User: The target is the transposase IS204/IS1001/IS1096/IS1165 zinc-finger domain-containing protein from Syntrophobacterales bacterium CG_4_8_14_3_um_filter_49_14.

Target sequence: MQLKTILNRVQKHSSFVYTDVRFVEGDPDEIEIDIRPRRGSRATCSGCGRRGASYDTLPARRFQFVPLWGILVFFVYPMRRVDCRRCGVTVEQVPWAEGKSPITTSYAWFLAG

Starting minibinder: GDEEEIEEMLEEMKEELSEIIKEVAEEGGNKEAAKEVIKAILKLLKEYKNSDYGDELKAIAASVIIELASLAKNN

Predicted starting complex, target first:
């Protein structure tokens, strides 16, 4: 599988960008990947799925992704809240995690399998 | 110039990573080699963070790490 094909597959979220990667030496080693909304993107209401106006931005959360052979991998993302006409002020739904889960959907699948 | 040298280095790195990813996908992988290559990529990020290619290198590094982790979970 060519790296170009792999990179094309990894671009999964047109509304988000990866803005930094950090390696943290430890036992175990960790990698943090910063994610930020693409400029101009609207947040998705977690209550109804409609896009809405941004209300504010919460402090960054860490979401544990699938570990890479003994290296822990985290997404670091400051969740937006949405001023949803139907649901009121709600936390946005992001494509890599469900609800208040501190792990990504991909890692949840890994743990279940 | 320096720009051309960095671009060549990025292409060589992409090719090497592609071979390791292929090995992981086909044979259960050479995870120690992949781990060392990832550490080398992260070292390059630190070295070139202020260059004209710093942001591109960050996006490449993130994408490669995510794909390798996804492949590793299937093996």
């Amino acid at each position: 599988m060519q790296l170009k094909t792999i990179l094309n597959r990894v671009q999964k979220h047109s509304s988000f960008v990866y803005t930094d990667v950090r390696f943290v030496e430890g036992d175990p080693d960790e990698i943090e990947i910063d994610i930020r909304p693409r400029r101009g993107s609207r947040a998705t209401c977690s209550g109804c799925g409609r896009r809405g106006a941004s209300y504010d931005t919460l402090p960054a959360r860490r979401f544990q992704f699938v570990p890479l052979w003994g290296i822990l991998v985290f997404f670091v993302y400051p969740m937006r809240r949405v001023d949803c006409r139907r649901c009121g002020v709600t936390v946005e739904q992001v494509p890599w995690a469900e609800g208040k889960s501190p792990i990504t959907t991909s890692y949840a699948w890994f743990l279940a399998g | 110039g320096d720009e051309e040298e960095i671009e060549e280095m990025l292409e060589e790195m992409k090719e090497e990573l592609s071979e390791i990813i292929k090995e992981v996908a086909e044979e259960g992988g050479n995870k120690e080699a992949a781990k060392e290559v990832i550490k080398a990529i992260l070292k390059l990020l630190k070295e070139y963070k202020n260059s004209d290619y710093g942001d591109e290198l960050k996006a490449i590094a993130a994408s490669v790490i995510i794909e390798l982790a996804s492949l590793a979970k299937n093996n």

All structures and outcomes here come from computation, not from experiment. What does V64A do to the binder?

Model: V64A gives a predicted gain and becomes the parent sequence. Val64, in binder helix 3, only grazes target Leu3, and alanine has no lasting contact. The binder shifts, its Lys31 forming a salt bridge with target Asp29 and its Ala34 meeting target Leu68, while some packing on target Leu3, Ile6 and Ile33 goes. The benefit probably comes from this repositioning.

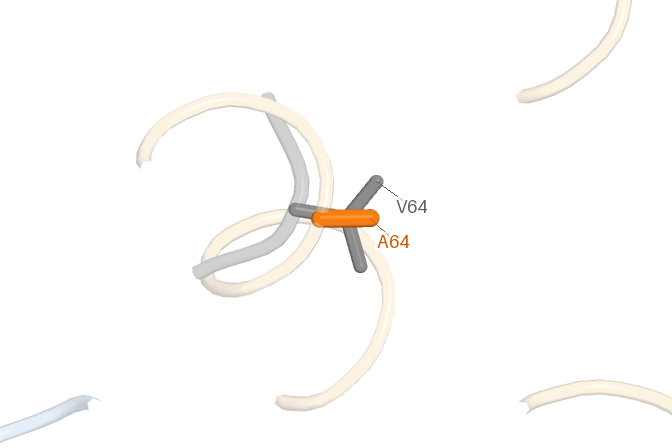
V64A, old side chain gray and new orange, with the old binder laid onto the new pose; target residues, blue in other close-ups, are too distant to draw. Here and below, any dashes link polar atoms that lie close in one sampled model; a bond that most other predictions lack is treated as absent in the text.

User: What about E7L+L10I+L68V?

Model: The predicted loss is large, and the variant cannot be placed reliably. Binder Glu7 and Leu10 in helix 1 have no regular target partners, whereas its Leu68 in helix 3 rests against target Leu68 and Trp69. Shortening that leucine is a plausible cause, though it is not isolated.

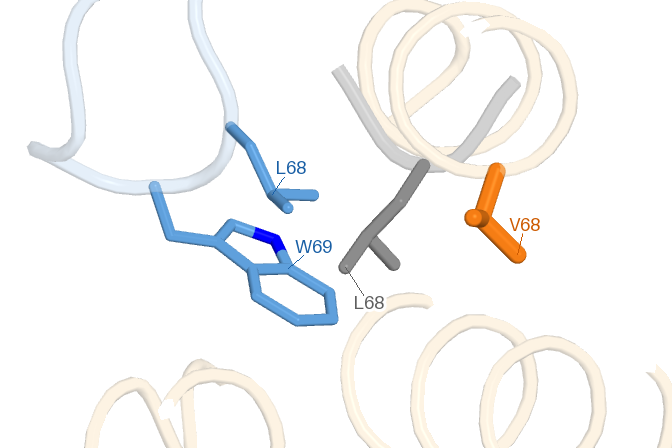
L68V with target Leu68 and Trp69.

User: How does S63V+E67N+A69F fare?

Model: It brings a large predicted loss, with no dependable binding arrangement. In the parent sequence's helix 3, Ser63 brushes target Tyr18, Glu67 is unengaged and Ala69 sits against target Leu68. Phenylalanine may be too bulky for the alanine's place.

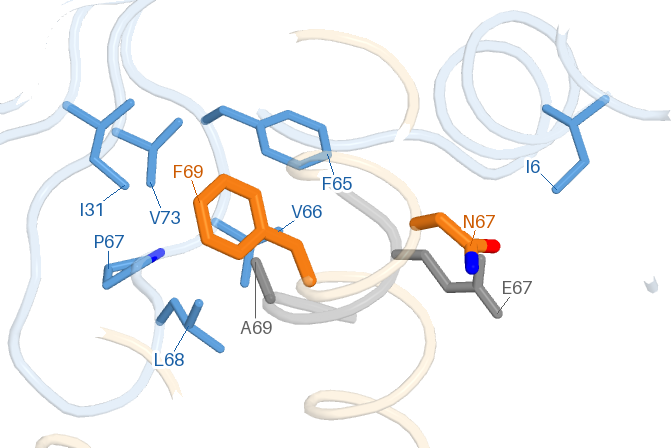
A69F and E67N with target Ile6, Phe65, Val66 and Leu68.

User: And I38Y+E67F?

Model: This variant also shows a large predicted loss, and its placement is uncertain. Binder Ile38 in helix 2 nestles among target Phe23, Ile31 and Leu68, a hydrophobic patch that may not accommodate tyrosine's ring and hydroxyl. Binder Glu67 has no contact to lose, but phenylalanine there could still contribute.

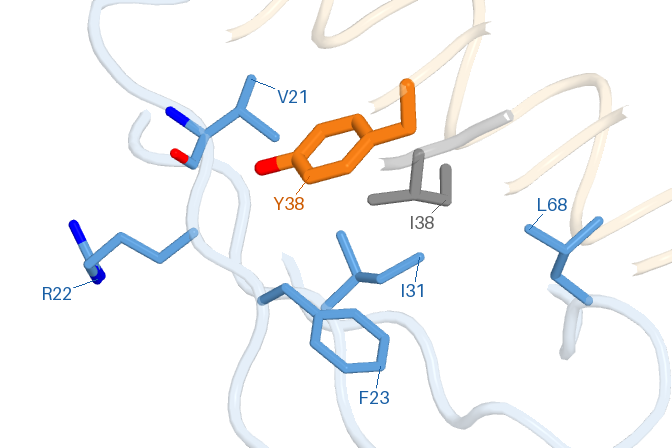
I38Y laid onto the earlier pose, with target Val21, Phe23, Ile31 and Leu68.

User: What happens with E7T+K14E?

Model: The result is a predicted loss. In binder helix 1, position 7 stays off the target, while Glu14 packs against target Leu7 where Lys14 only skims target Val10. The contacts do not explain the loss.

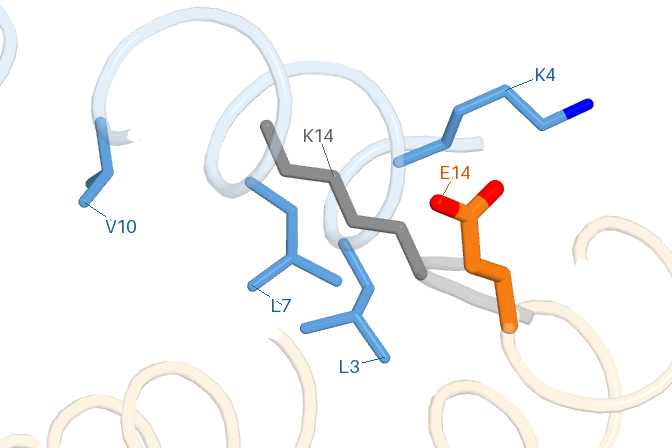
K14E with target Leu3, Lys4, Leu7 and Val10.

User: What does L10P+E11R do?

Model: The prediction is essentially unchanged, so the parent sequence stays. The binder shifts, but neither helix 1 position engages the target before or after, which may be why even a helix-disrupting proline is tolerated.

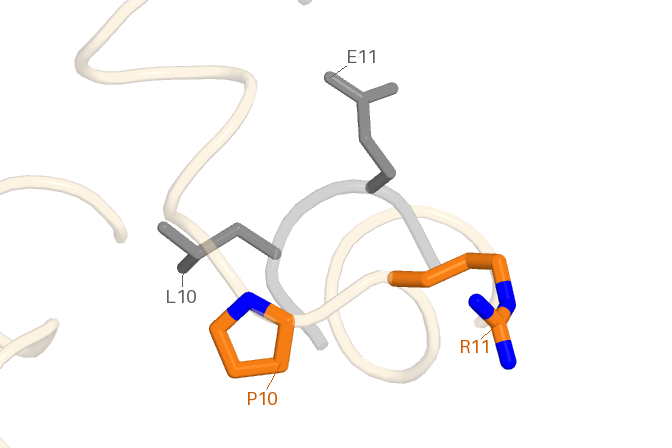
L10P+E11R, with the old binder laid onto the new pose and no target residue near enough to draw.

User: How about G29N+N30D+K73R?

Model: That is a predicted loss, without a trustworthy model of the complex. Binder loop residues Gly29 and Asn30 lightly touch target Trp69, and its Lys73 in helix 3 leans on target Val66. Replacing the flexible glycine may strain the turn, but any of the three could be responsible.

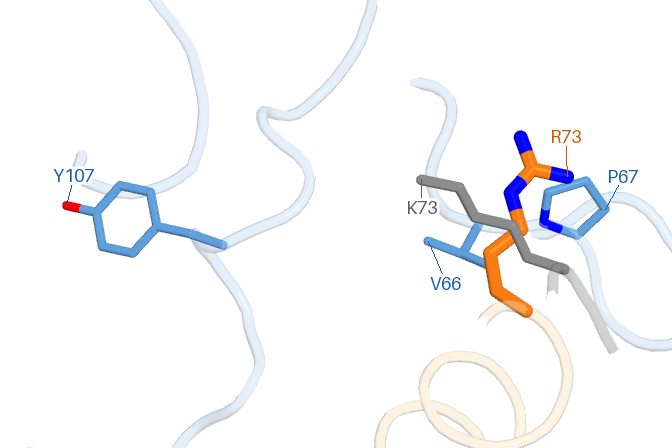
K73R with target Val66, Pro67 and Tyr107.

User: And K39R+I66V?

Model: The pair yields a predicted gain and is carried forward. In binder helix 2, Lys39 has no stable partner, but Arg39 lies against target Phe23 and forms a salt bridge with target Glu25. In helix 3, the smaller Val66 keeps target Tyr18, Phe65 and Phe75 but gives up Ile33. Binder Glu15 and Ser63 also pick up target Lys4 and Tyr18, respectively. Arginine's reach to an acidic partner may be what helps, although neither substitution is tested alone.

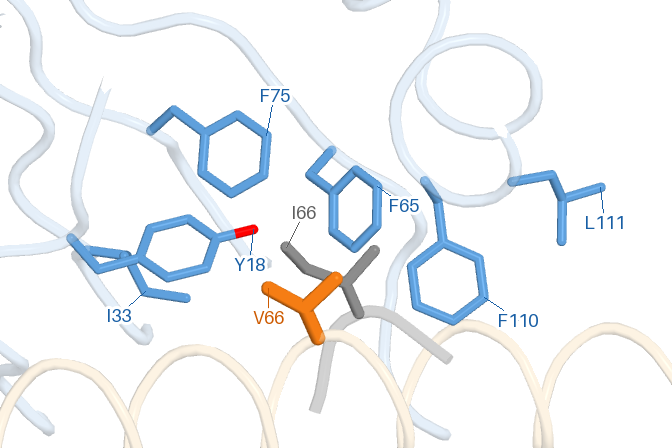
I66V with target Tyr18, Ile33, Phe65 and Phe75.

User: What comes of V24A+S63F+K73I?

Model: A large predicted loss follows, and the binder's position becomes unclear. Binder Val24, Ser63 and Lys73 contact target Trp69, Tyr18 and Val66, respectively, in the parent sequence. Alanine may uncover the tryptophan, phenylalanine may crowd the tyrosine, or isoleucine may lack lysine's reach.

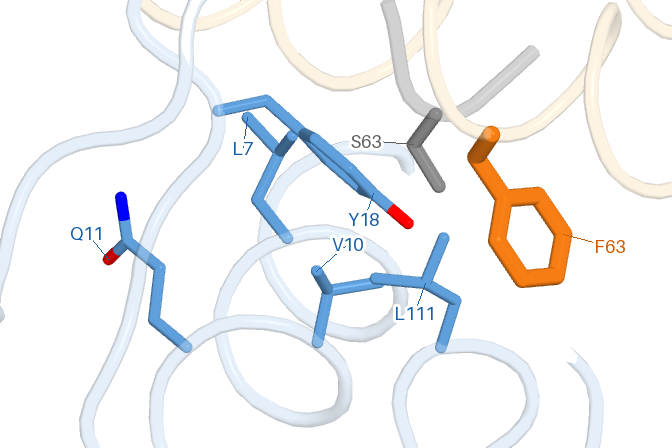
S63F with target Leu7, Val10, Gln11 and Tyr18.

User: What about K58E+N74R?

Model: Here too the predicted loss is large, with no reliable placement. Binder Lys58 in helix 3 lies along target Thr19 and Asp20, while its Asn74 has no consistent contact. Glutamate beside that aspartate suggests charge repulsion, though Arg74 cannot be ruled out.

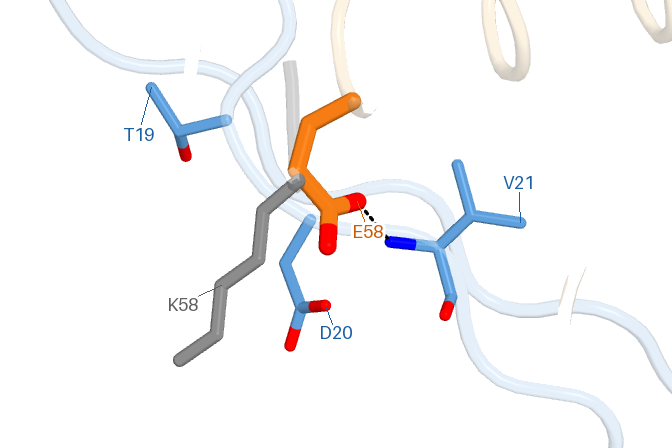
K58E with target Thr19, Asp20 and Val21.

User: How does L42M fare?

Model: L42M produces a predicted gain and joins the parent sequence. Like leucine, methionine in binder helix 2 covers Val21 and Phe23 on a target strand. Binder Ile38 picks up target Leu68, while binder Arg39 leaves target Phe23. The flexible, unbranched side chain may fit the same hydrophobic surface more comfortably.

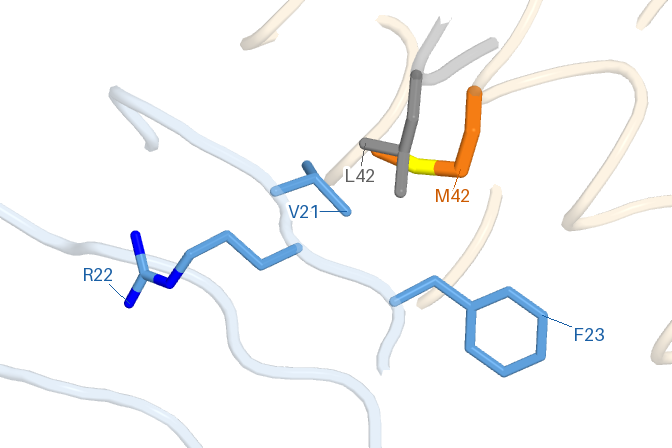
L42M with target Val21, Arg22 and Phe23.

User: And L44I+E67R+A69V?

Model: This is a predicted gain, and all three substitutions are kept. Binder positions 44 and 67 hold no lasting contact either way, but Val69 adds target Val66 to the Phe65 and Leu68 that alanine already meets. Binder Ala62 gains target Asp20 and Val21, and binder Ile65 also reaches Val21, while helix 2 loses some packing. Valine plausibly fills the hydrophobic space better, but the credit belongs to the set.

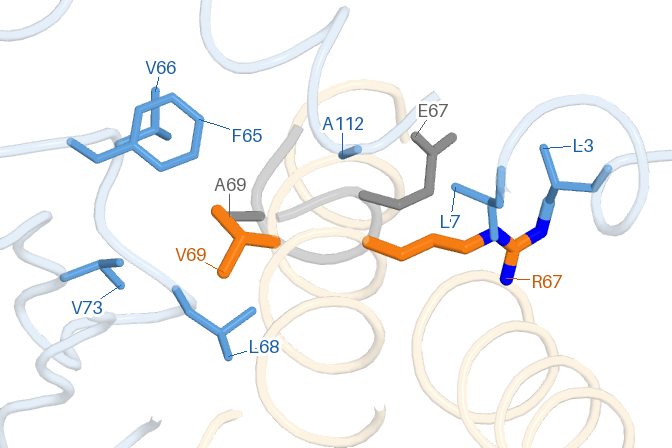
A69V and E67R with target Leu7, Phe65, Val66 and Leu68.

User: What does K31R do?

Model: It is about neutral in the predictions and is not kept. Binder Lys31 in helix 2 forms a salt bridge with target Asp29 and touches target Ile71. Arginine retains Ile71 but exchanges the bridge for packing against target Trp69, apparently an even trade.

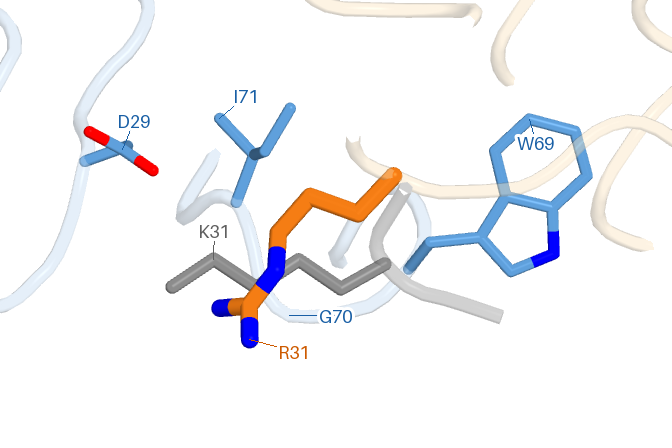
K31R with target Asp29, Trp69, Gly70 and Ile71.

User: And L17M?

Model: There is little predicted change, and the parent sequence stands. Neither side chain at this helix 1 position engages the target. Elsewhere, binder Lys31 gains target Trp69 as binder Ala62 loses target Asp20.

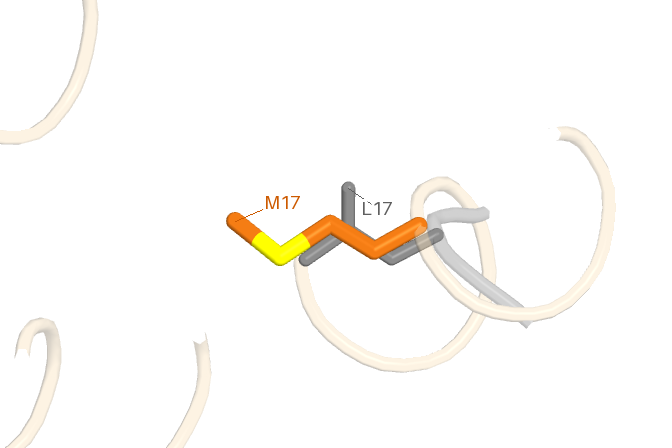
L17M, with the old binder laid onto the new pose and no target residue within drawing range.

User: What happens with N30D+K35P+L68I?

Model: The variant suffers a large predicted loss and has no convincing placement. Binder Lys35 lies against target Phe23 and forms salt bridges with target Glu25 and Asp29. Proline removes that charge and may distort helix 2. The changes to binder Asn30, near target Trp69, and binder Leu68, against target Leu68, could add to the damage.

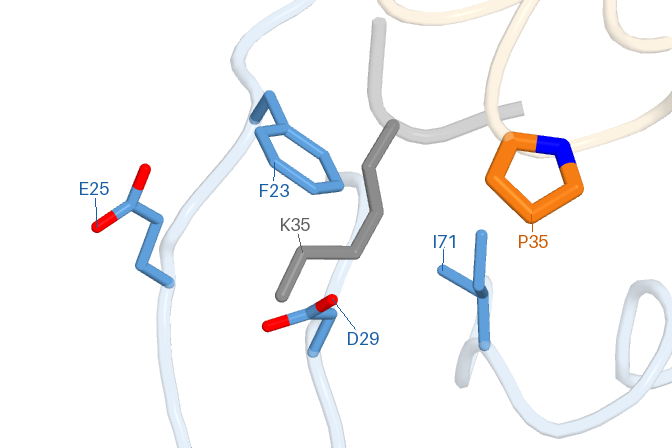
K35P with target Phe23, Glu25, Asp29 and Ile71.

User: How about A59P+L68S?

Model: It comes out as a predicted loss. In binder helix 3, Pro59 packs against target Leu7 and Tyr18, where alanine only grazes Tyr18 and Thr19, but Ser68 scarcely reaches target Leu68. Binder Ala34 loses that leucine too, and binder Ala62 loses target Asp20 and Val21. The lost packing seems to outweigh the new.

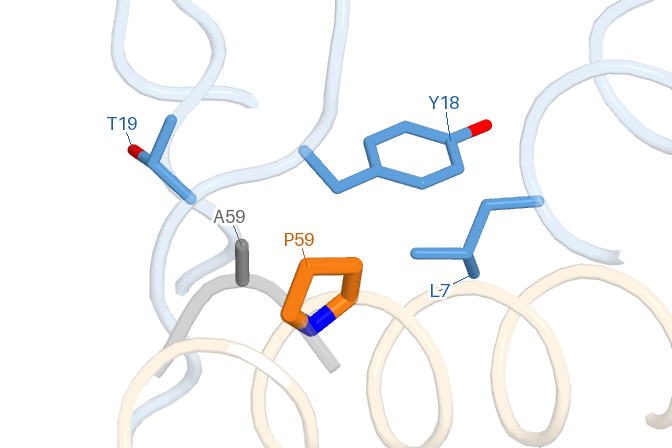
A59P with target Leu7, Tyr18 and Thr19.

User: What about A34S+R67S?

Model: A large loss is predicted. Ser34 in binder helix 2 keeps alanine's contacts with target Leu68 and Trp69, but its hydroxyl may suit these hydrophobic neighbours poorly. Binder Ser67, unlike arginine, brushes target Leu3, Ile6 and Leu7, while binder Ala62 and Ile65 leave target Val21. Either substitution could drive the loss.

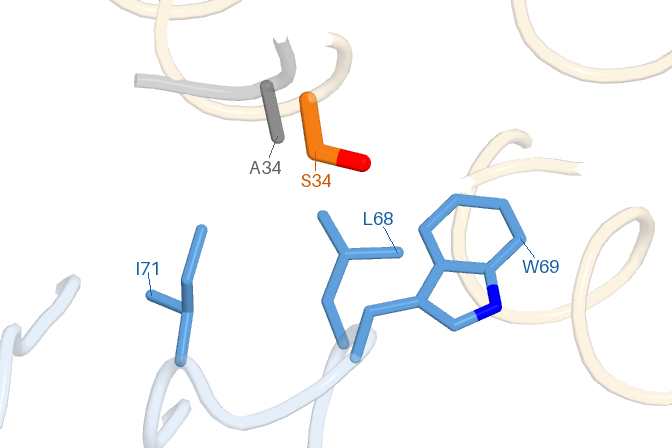
A34S with target Leu68, Trp69 and Ile71.

User: How does S18A+S63R+I65V fare?

Model: The prediction stays roughly level, so it is not adopted. Binder position 18 remains off the target, binder Arg63 packs against target Tyr18 where serine makes only light contact, and binder Val65 keeps isoleucine's partners, target Val21 and Ile31. The interface appears largely preserved.

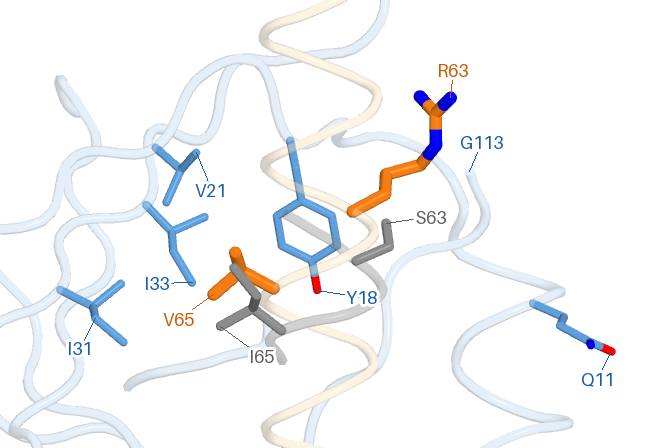
I65V and S63R with target Gln11, Tyr18, Val21 and Ile31.

User: Which design is best overall, and what does this target want from a binder?

Model: The best carries K39R+L42M+L44I+V64A+I66V+E67R+A69V, a large predicted gain over the start, with a confidently modelled interface.

Its sequence: GDEEEIEEMLEEMKEELSEIIKEVAEEGGNKEAAKEVIRAIMKILKEYKNSDYGDELKAIAASAIVRLVSLAKNN

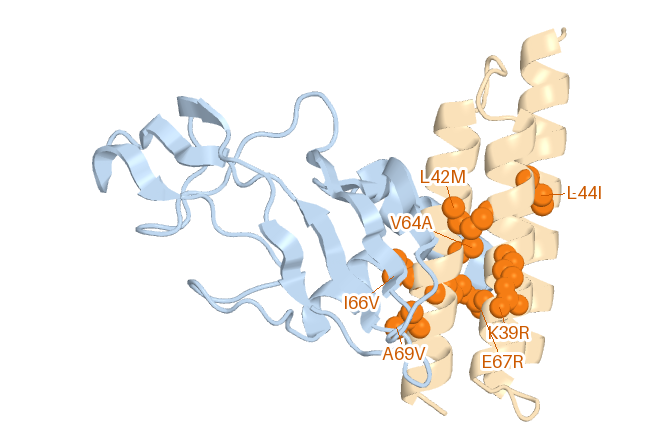
The whole final complex, target pale blue and binder pale orange, with side chains that differ from the start as orange spheres.

The predictions favor a hydrophobic face on binder helices 2 and 3. Medium-sized nonpolar side chains, binder Ile38, Met42, Ile65 and Val66, join the small Ala62 to cover target strand residues Tyr18, Val21, Phe23, Ile31 and Ile33. Binder Ala34, Leu68, Val69, Ala72 and Lys73, with Val24 from helix 1, meet the target loop from Phe65 to Trp69. Alanine is preferred to valine at binder position 64, probably indirectly.

They also favor positive charge around that face: binder Lys31, Lys35 and Arg39 pair with the acidic patch of target Glu25 and Asp29, and binder Lys58 lies beside target Asp20.

They argue against aromatic residues at binder positions 38, 63 and 69, serine at 34, proline at 35, glutamate at 58 and replacing the leucine at 68. These warnings are inferences, since each comes from variants with more than one substitution.